Target, tryptophan synthase from Paenibacillaceae: MMSSMRSPLNVEAYRAAQERGEALLVGYLVAGDPTIEESFEMIQASAQAGIDIIELGVPSPDPFIDGEVIKRAHKRALDAGASASEGLLDLWRRVRREVPRPIWAMGYKNELVDEGLYRRLVSEGLIDALVLPDSSLEEQIRIQREVGESGIDVIRFINSGMDDATIREICDGATIIYAQSYSGTTGDPMASVNGLSVLCDRIRPHLPEGLLVAGFGLRSPDRVGKAVQSGFDGAVVGSVLVSRCENREKDYLYRLVAEMKLETMGSSTRG

Starting nanobody (VHH), numbered sequentially along the chain: EVQLVESGGGLVQAGGSLRLSCVASGILLSNTLMAWYRQPPGNERDWVATIFDDLIKYADSVKGRFTVSRDNAKNTLYLQMNSLEPEDTATYYCWDYSTQIWGQGTLVTVSS

Predicted structure:
């Protein structure tokens, strides 16, 4: 047992990727974008093309942290009827049933926490992790205590602008870390290979059993490859996949994901 | 319904060559990400190569000696293995990312 993660599905996805000599590829898509049915097809295609973990976005009327591509996706999903009381849960149940991948629910506190959606998702066994980018460390710790016995991981965040004492504090008790080479809006590119490697080296000593994932701004297969070469256990891709959904380009989404997955291989011997 | 069947394994002397085949049924290989793996006796399965369309990536241990190709008309993935070494002795498997199915494997023994 080399992982502190609470979700059995997250543990198995990591173990299976390690056995294949791969880093994890996490794909972000907005639930219900561009329509409920097309959203399911895009999610399924991404998994078939090599996505190991589906990060599924809960639509918000005010996605203030996200860049313009993802903001438009939230609007399309809401216009398509992906609300918490109807289309959203039906889509989520279908994905859980038909797409055999861990699901990480990503959303804002208002929709996921304040409106209670996360408790529905947990009680129905529909998620493996929570991603709450507008939450504080204290809120993340509190929610982790609440959902940890249900086998759910609550993701924490680190960026390169944080000092070492802050990084150490965030890593204490963490199971999954999203790391970004530079703090900024979603969609900012990671700076350089050296910047990624430095950030990884600053975090890894404090996260011996946890999953370390490079997040935000990985817009190309080359960038995924650089994150993997820098020592991250996985890479998150988002806005470029969402652009394919906006344009209804399922075949191009498939090809892009497959190219990104190729970049996760040959990362070295186990380690 | 989906099946992957490897063949072409056997006994070969060091320095020799073999070509392995992975024949797919129930799925078109041209539409999916595929890989070759190998499992040396008593060891874990090791990645050999991955192919999608014309994009191919190889493990460092086999670069320059092994070549992956496919024949879409025969729905077959190939692994051409040249300059074989005793360390290449393993059961070789093909893997399909779309269905997450392994083949049954074909044994390659490289004698010195």
């Amino acid at each position: 047992m080399m992982s502190s993660m609470r979700s059995p599905l997250n543990v198995e996805a990591y173990r299976a990727a390690q056995e294949r000599g791969e880093a994890l590829l996490v794909g972000y898509l907005v639930a219900g974008d561009p329509t409920i049915e097309e959203s399911f097809e895009m999610i399924q295609a991404s998994a078939q093309a090599g996505i190991d973990i589906i990060e599924l976005g809960v639509p918000s009327p005010d996605p203030f942290i996200d860049g313009e591509v993802i903001k438009r996706a939230h609007k399309r999903a809401l216009d398509a009827g992906a609300s918490a009381s109807e289309g959203l849960l039906d889509l989520w149940r279908r994905v859980r049933r038909e797409v055999p991948r861990p699901i990480w629910a990503m959303g804002y506190k208002n929709e996921l926490v304040d409106e209670g959606l996360y408790r529905r998702l947990v009680s129905e066994g529909l998620i493996d992790a929570l991603v709450l980018p507008d939450s504080s460390l204290e809120e993340q710790i509190r929610i982790q205590r609440e959902v940890g016995e249900s086998g759910i991981d609550v993701i924490r965040f680190i960026n390169s602008g944080m000092d070492d004492a802050t990084i150490r504090e965030i890593c204490d008790g963490a199971t999954i870390i999203y790391a970004q080479s530079y703090s900024g809006t979603t969609g900012d590119p990671m700076a350089s290979v050296n910047g990624l490697s430095v950030l990884c080296d600053r975090i890894r000593p404090h996260l011996p059993e946890g999953l370390l994932v490079a997040g935000f701004g990985l817009r190309s297969p080359d960038r995924v490859g650089k994150a993997v070469q820098s020592g991250f256990d996985g890479a998150v891709v988002g806005s470029v996949l969402v652009s394919r959904c906006e344009n209804r380009e399922k075949d191009y989404l498939y090809r892009l994901v497959a190219e990104m997955k190729l970049e996760t291989m040959g990362s070295s011997t186990r380690g | 319904e989906v099946q992957l069947v490897e063949s072409g394994g056997g006994l070969v002397q060091a320095g020799g060559s073999l070509r392995l085949s992975c024949v797919a049924s129930g799925i078109l290989l041209s539409n999916t990400l595929m890989a070759w793996y190998r499992q040396p006796p008593g060891n874990e399965r090791d990645w050999v190569a991955t192919i999608f369309d014309d994009l191919i990536k190889y493990a460092d241990s086999v670069k320059g000696r092994f070549t992956v190709s496919r024949d879409n008309a025969k729905n077959t993935l190939y692994l051409q293995m040249n300059s074989l070494e005793p360390e290449d002795t393993a059961t070789y498997y093909c893997w399909d990312y779309s269905t997450q199915i392994w083949g049954q494997g074909t044994l390659v023994t490289v004698s010195s």

All structures and changes in binding described here come from a computational model that evaluates predicted interfaces, not from measurements.

## Candidate 1: L33I, F52I and L55V

The binder mutations L33I in CDR1 and F52I and L55V in CDR2 are together predicted to be strongly deleterious. In the starting design, L33 rests against target K261 and L262, F52 against target Y254, R255 and A258, and L55 against target E259 and L262. The model cannot place the mutant reliably. All three side chains remain hydrophobic, which suggests that this surface also demands a particular shape, but their individual effects are not separated here. The starting design is retained.

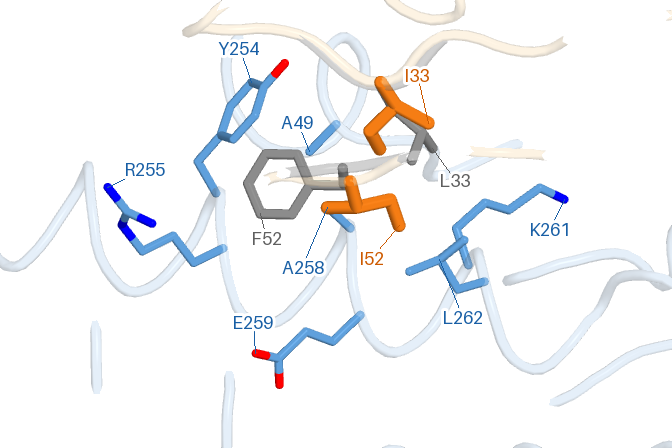
Binder mutations L33I and F52I are overlaid on the earlier pose near target Y254, R255, A258, K261 and L262, with old side chains in gray, new ones in orange and target residues in blue. Each close-up shows one of several predicted models, with close polar atoms joined by dashes; the text goes by what most predictions agree on, which may be fewer bonds.

## Candidate 2: N31Q

N31Q, in the binder's CDR1, is predicted to be neutral. Both asparagine and glutamine form a hydrogen bond to target Y254 through their backbone, which probably explains why a longer side chain makes little difference. The mutation is not carried forward.

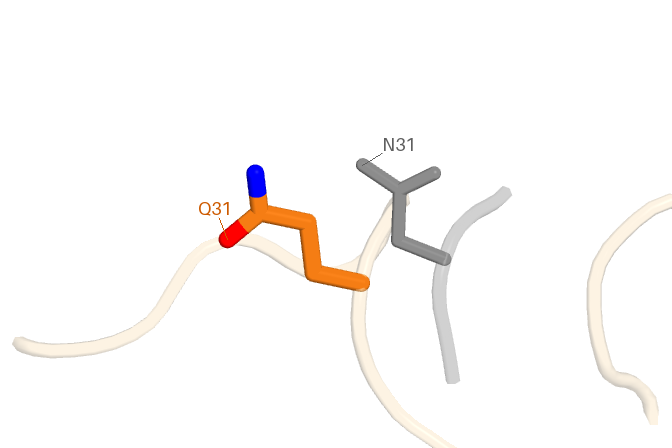
The binder's N31Q site is shown, with no target residue near enough to be drawn.

## Candidate 3: Y97R

With Y97R in CDR3, the nanobody is far less likely to bind, by the model. The tyrosine forms a hydrogen bond to target E22 and lies against target E22, K261 and M265, whereas the arginine variant has no dependable docked position. Although arginine could in principle pair with the glutamate, a long, positively charged side chain may be poorly tolerated beside target K261. The best design so far is unchanged.

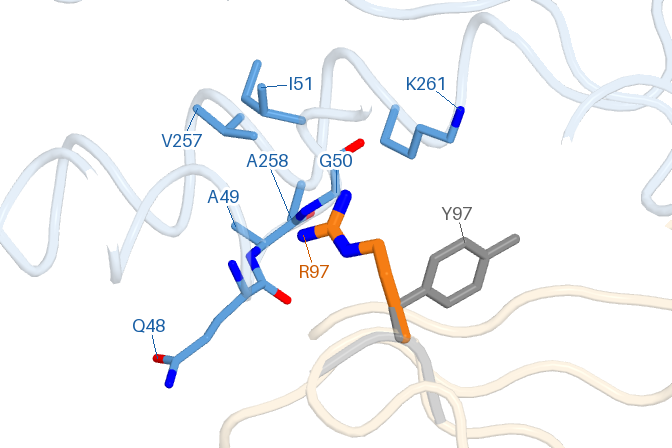
Binder mutation Y97R is superimposed on the earlier pose beside target Q48, A49, G50, A258 and K261.

## Candidate 4: L55V

On its own, the CDR2 mutation L55V is predicted to be very harmful. Leucine contacts target E259 and L262, and with valine the model no longer settles on a binding mode. Valine is shorter and branches closer to the backbone, so it may fail to reach this part of the target helix. This mutation could be enough to account for the result of candidate 1, although the other two may also have contributed. The binder keeps L55.

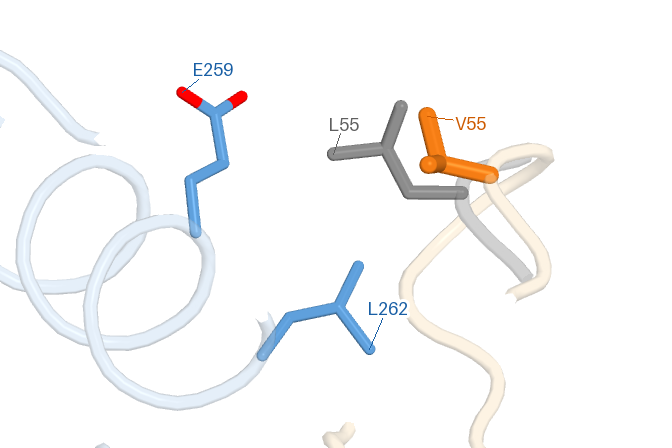
Binder mutation L55V is shown with target E259 and L262.

## Candidate 5: N31D

The model predicts that N31D in CDR1 is harmless but brings no gain. Aspartate preserves the main-chain hydrogen bond to target Y254. Together with N31Q, this suggests that modest changes in length or charge matter little where the binder makes contact through its backbone. N31 stays in place.

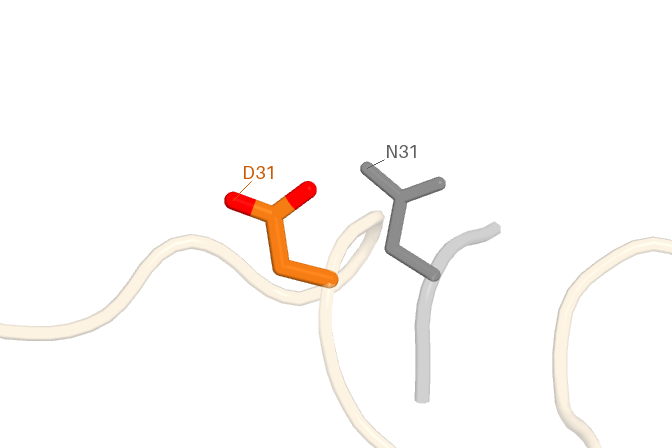
Binder mutation N31D appears alone because no target residue lies close enough to be included.

## Candidate 6: L55F

L55F in CDR2 makes the nanobody less likely to bind, according to the model. Phenylalanine touches the same target residues as leucine, E259 and L262, so the contacts alone do not explain the decline. Since both a smaller and a larger hydrophobic residue fare worse, the site plausibly suits the length and flexibility of leucine. The mutation is discarded.

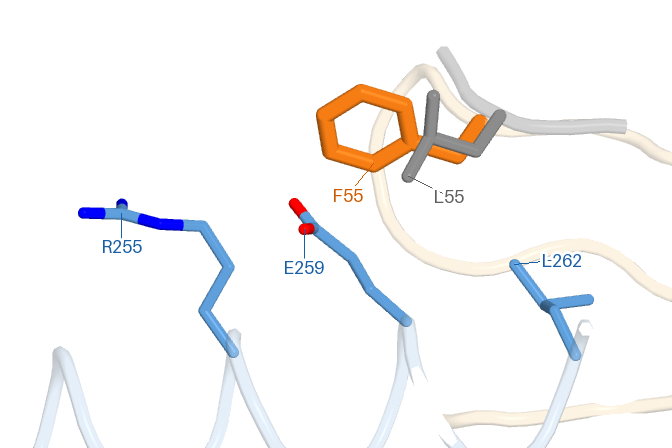
Binder mutation L55F is shown next to target R255, E259 and L262.

## Candidate 7: S98L

A deleterious effect is predicted for S98L in CDR3. Serine sits against target Q48, while the leucine variant cannot be positioned with confidence. A branched aliphatic side chain may fit poorly in this arrangement of the loop, but there are no reliable new contacts against which to check that idea. The starting design remains the best design so far.

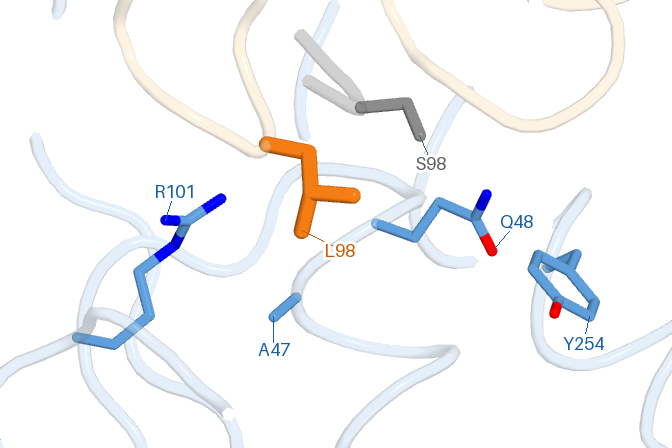
Binder mutation S98L is shown among target A47, Q48, R101 and Y254.

## Candidate 8: L33Y, T50R and L55P

Combining L33Y in CDR1 with T50R and L55P in CDR2 is predicted to be severely harmful. All three original residues touch target L262; in addition, L33 meets target K261, T50 meets target M265, and L55 meets target E259. No convincing complex emerges for the mutant. Added bulk, a charge on a largely nonpolar patch and the backbone constraint of proline are all possible causes, and none can be singled out. All three mutations are dropped.

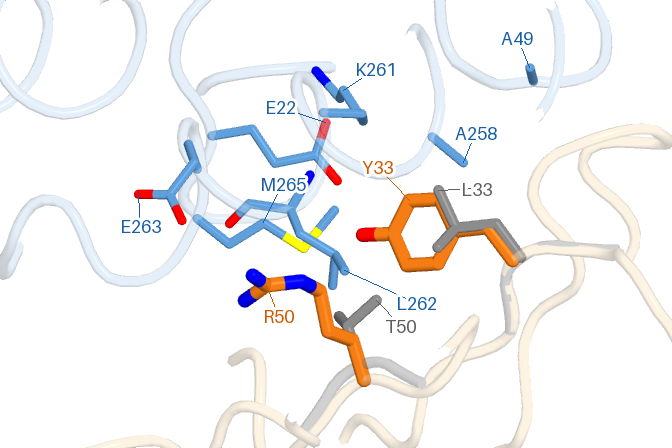
Binder mutations L33Y and T50R are laid onto the earlier pose near target E22, A49, K261, L262 and M265.

## Candidate 9: F52V

F52V, in CDR2, is predicted to be harmful. The phenylalanine lies across target Y254, R255 and A258, and replacing it with valine leaves the binder's placement uncertain. A small branched side chain probably cannot cover the surface that the flat ring occupies. The mutation is not adopted.

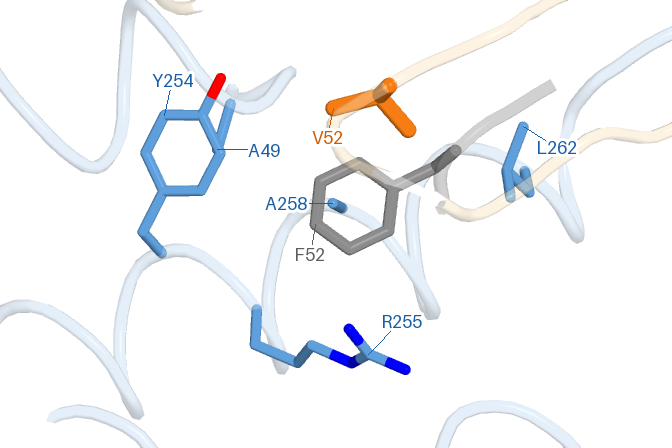
Binder mutation F52V is shown with target A49, Y254, R255, A258 and L262.

## Candidate 10: Y97N

Y97N, in CDR3, is predicted to be beneficial. The position gives up the tyrosine's contacts with target E22, K261 and M265. Asparagine instead forms a hydrogen bond to the backbone of target Q48, while its own backbone bonds to target R101. Elsewhere, binder L33 gains contact with target M265, binder Y37 loses its hydrogen bond to the backbone of target R20, and binder F52 no longer rests on target R255.

These shifts suggest that a short, neutral amide lets CDR3 settle against a different part of the target, in a way that the longer, charged arginine may not. The new bonds apparently outweigh the losses, and this candidate becomes the best design so far.

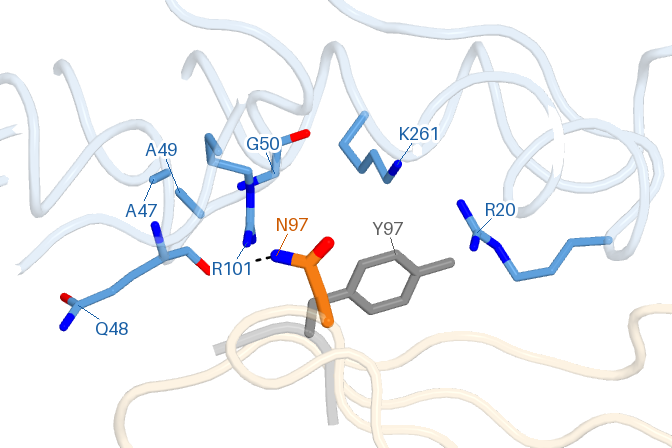
Binder mutation Y97N is shown amid target R20, A47, Q48, R101 and K261.

## Candidate 11: F52W

Adding the CDR2 mutation F52W to the Y97N design makes it much less likely to bind, by the model. Tryptophan contacts target Y254 and A258 just as phenylalanine does, so no lost partner accounts for the result. The larger double ring may be hard to accommodate against the helix. Only Y97N is carried forward.

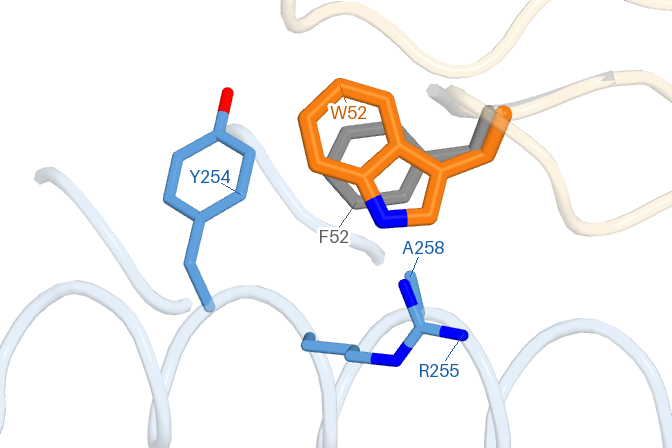
Binder mutation F52W is shown beside target Y254, R255 and A258.

## Candidate 12: Q100D

The model predicts a strongly deleterious effect for Q100D in CDR3. In the best design so far, the glutamine only grazes target D52 and R101, yet the aspartate variant has no well-defined bound arrangement. Such light contacts do not readily explain so large a change. One possibility is that repulsion from target D52 outweighs any attraction to target R101. The binder retains Q100.

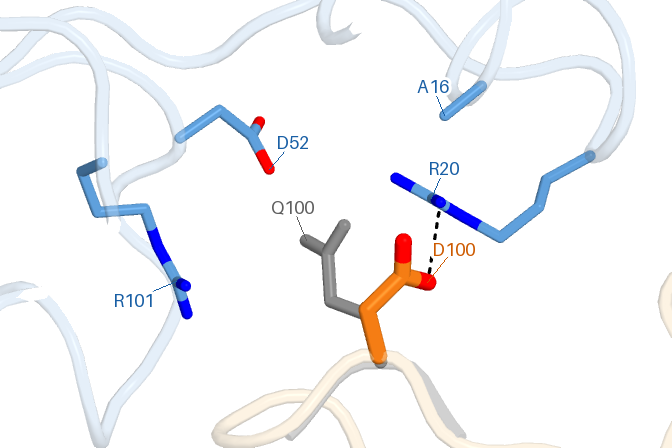
Binder mutation Q100D is shown with target A16, R20, D52 and R101.

## Candidate 13: F52Y

In the Y97N design, the CDR2 mutation F52Y is predicted to be very helpful. Tyrosine maintains the contacts with target Y254 and A258 and also reaches target A49. Binder L33 now touches target A49 as well, and forms a backbone-to-backbone hydrogen bond with target Q48.

Set against valine and tryptophan, this result suggests that a single aromatic ring best fits the site. No hydrogen bond is seen for the new hydroxyl, so the gain may come from closer seating of CDR1 and CDR2 against target Q48 and A49. The best design so far now carries F52Y and Y97N.

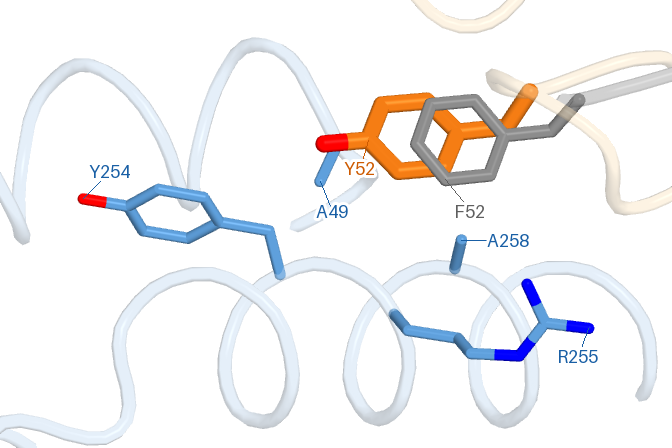
Binder mutation F52Y is shown alongside target A49, Y254, R255 and A258.

## Candidate 14: I56T, S98F and T99L

With I56T in CDR2 and S98F and T99L in CDR3, the nanobody is more likely to bind, by the model. Binder position 56 has no stable target contact before or after, and position 99 goes from none to a marginal contact with target P100. Whereas S98 lies against target Q48, F98 spreads over target Q44, A47, Q48, V99 and P100, preserving the position's backbone hydrogen bond to target R101. Binder N97 also gains a further hydrogen bond to target R101.

The broader packing makes S98F a plausible contributor, but no candidate isolates it. Its contrast with S98L could reflect the flat ring, the accompanying mutations or the changed setting after Y97N and F52Y. All three mutations are kept.

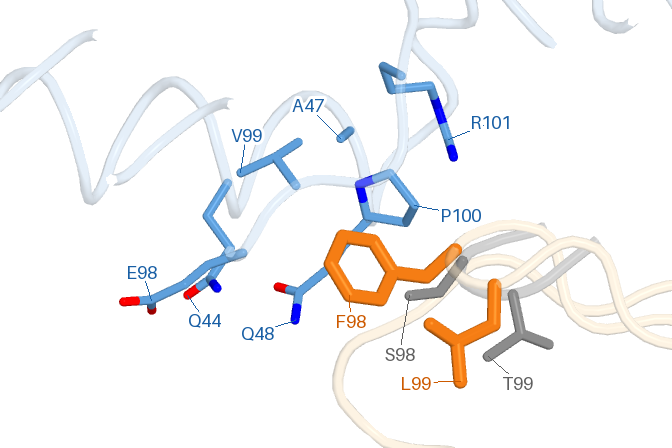
Binder mutations S98F and T99L are shown with target Q44, A47, Q48, V99, P100 and R101.

## Overall best design

Candidate 14 is the overall best and, by the model, is far more likely to bind than the starting nanobody. It carries F52Y, I56T, Y97N, S98F and T99L.

Final sequence: EVQLVESGGGLVQAGGSLRLSCVASGILLSNTLMAWYRQPPGNERDWVATIYDDLTKYADSVKGRFTVSRDNAKNTLYLQMNSLEPEDTATYYCWDNFLQIWGQGTLVTVSS

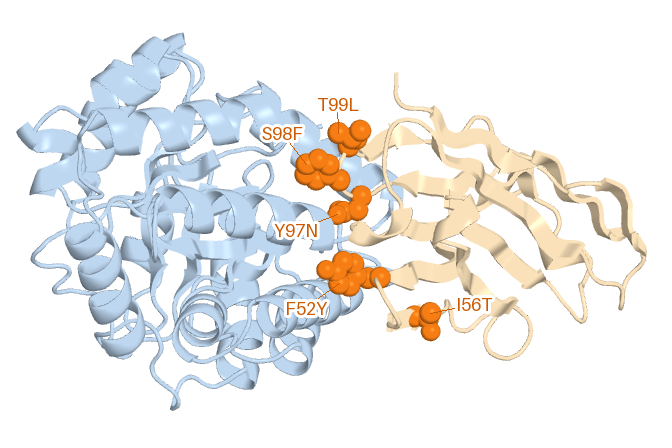
The whole final complex is shown with the target in pale blue, the binder in pale orange and the side chains that differ from the start as orange spheres.

## What the predictions favor

Along the target stretch from Y254 to G266, the predictions favor closely fitted, mostly nonpolar contacts. Among the residues tried, tyrosine is preferred at binder position 52, where it bridges target A49, Y254 and A258, and leucine is preferred at position 55. Binder L33, W47, T50 and K57 complete this packing. In the final complex, binder D54 forms a salt bridge with target R255, and binder Y37, W95 and W102 gather around target R20, although none of these supporting positions is tested alone.

Around target A47, Q48 and R101, the predictions favor hydrogen bonds involving the backbone, with a short neutral amide at binder position 97. Phenylalanine at position 98 adds broad packing, though its support comes only from a combined change. Binder position 31 tolerates glutamine or aspartate without benefit.

The binder changes to avoid are valine or tryptophan at 52, valine or phenylalanine at 55, arginine at 97, aspartate at 100 and, at least in the starting design, leucine at 98. For this target, the model favors side chains of a specific size and shape, and preserving hydrophobicity alone is not enough.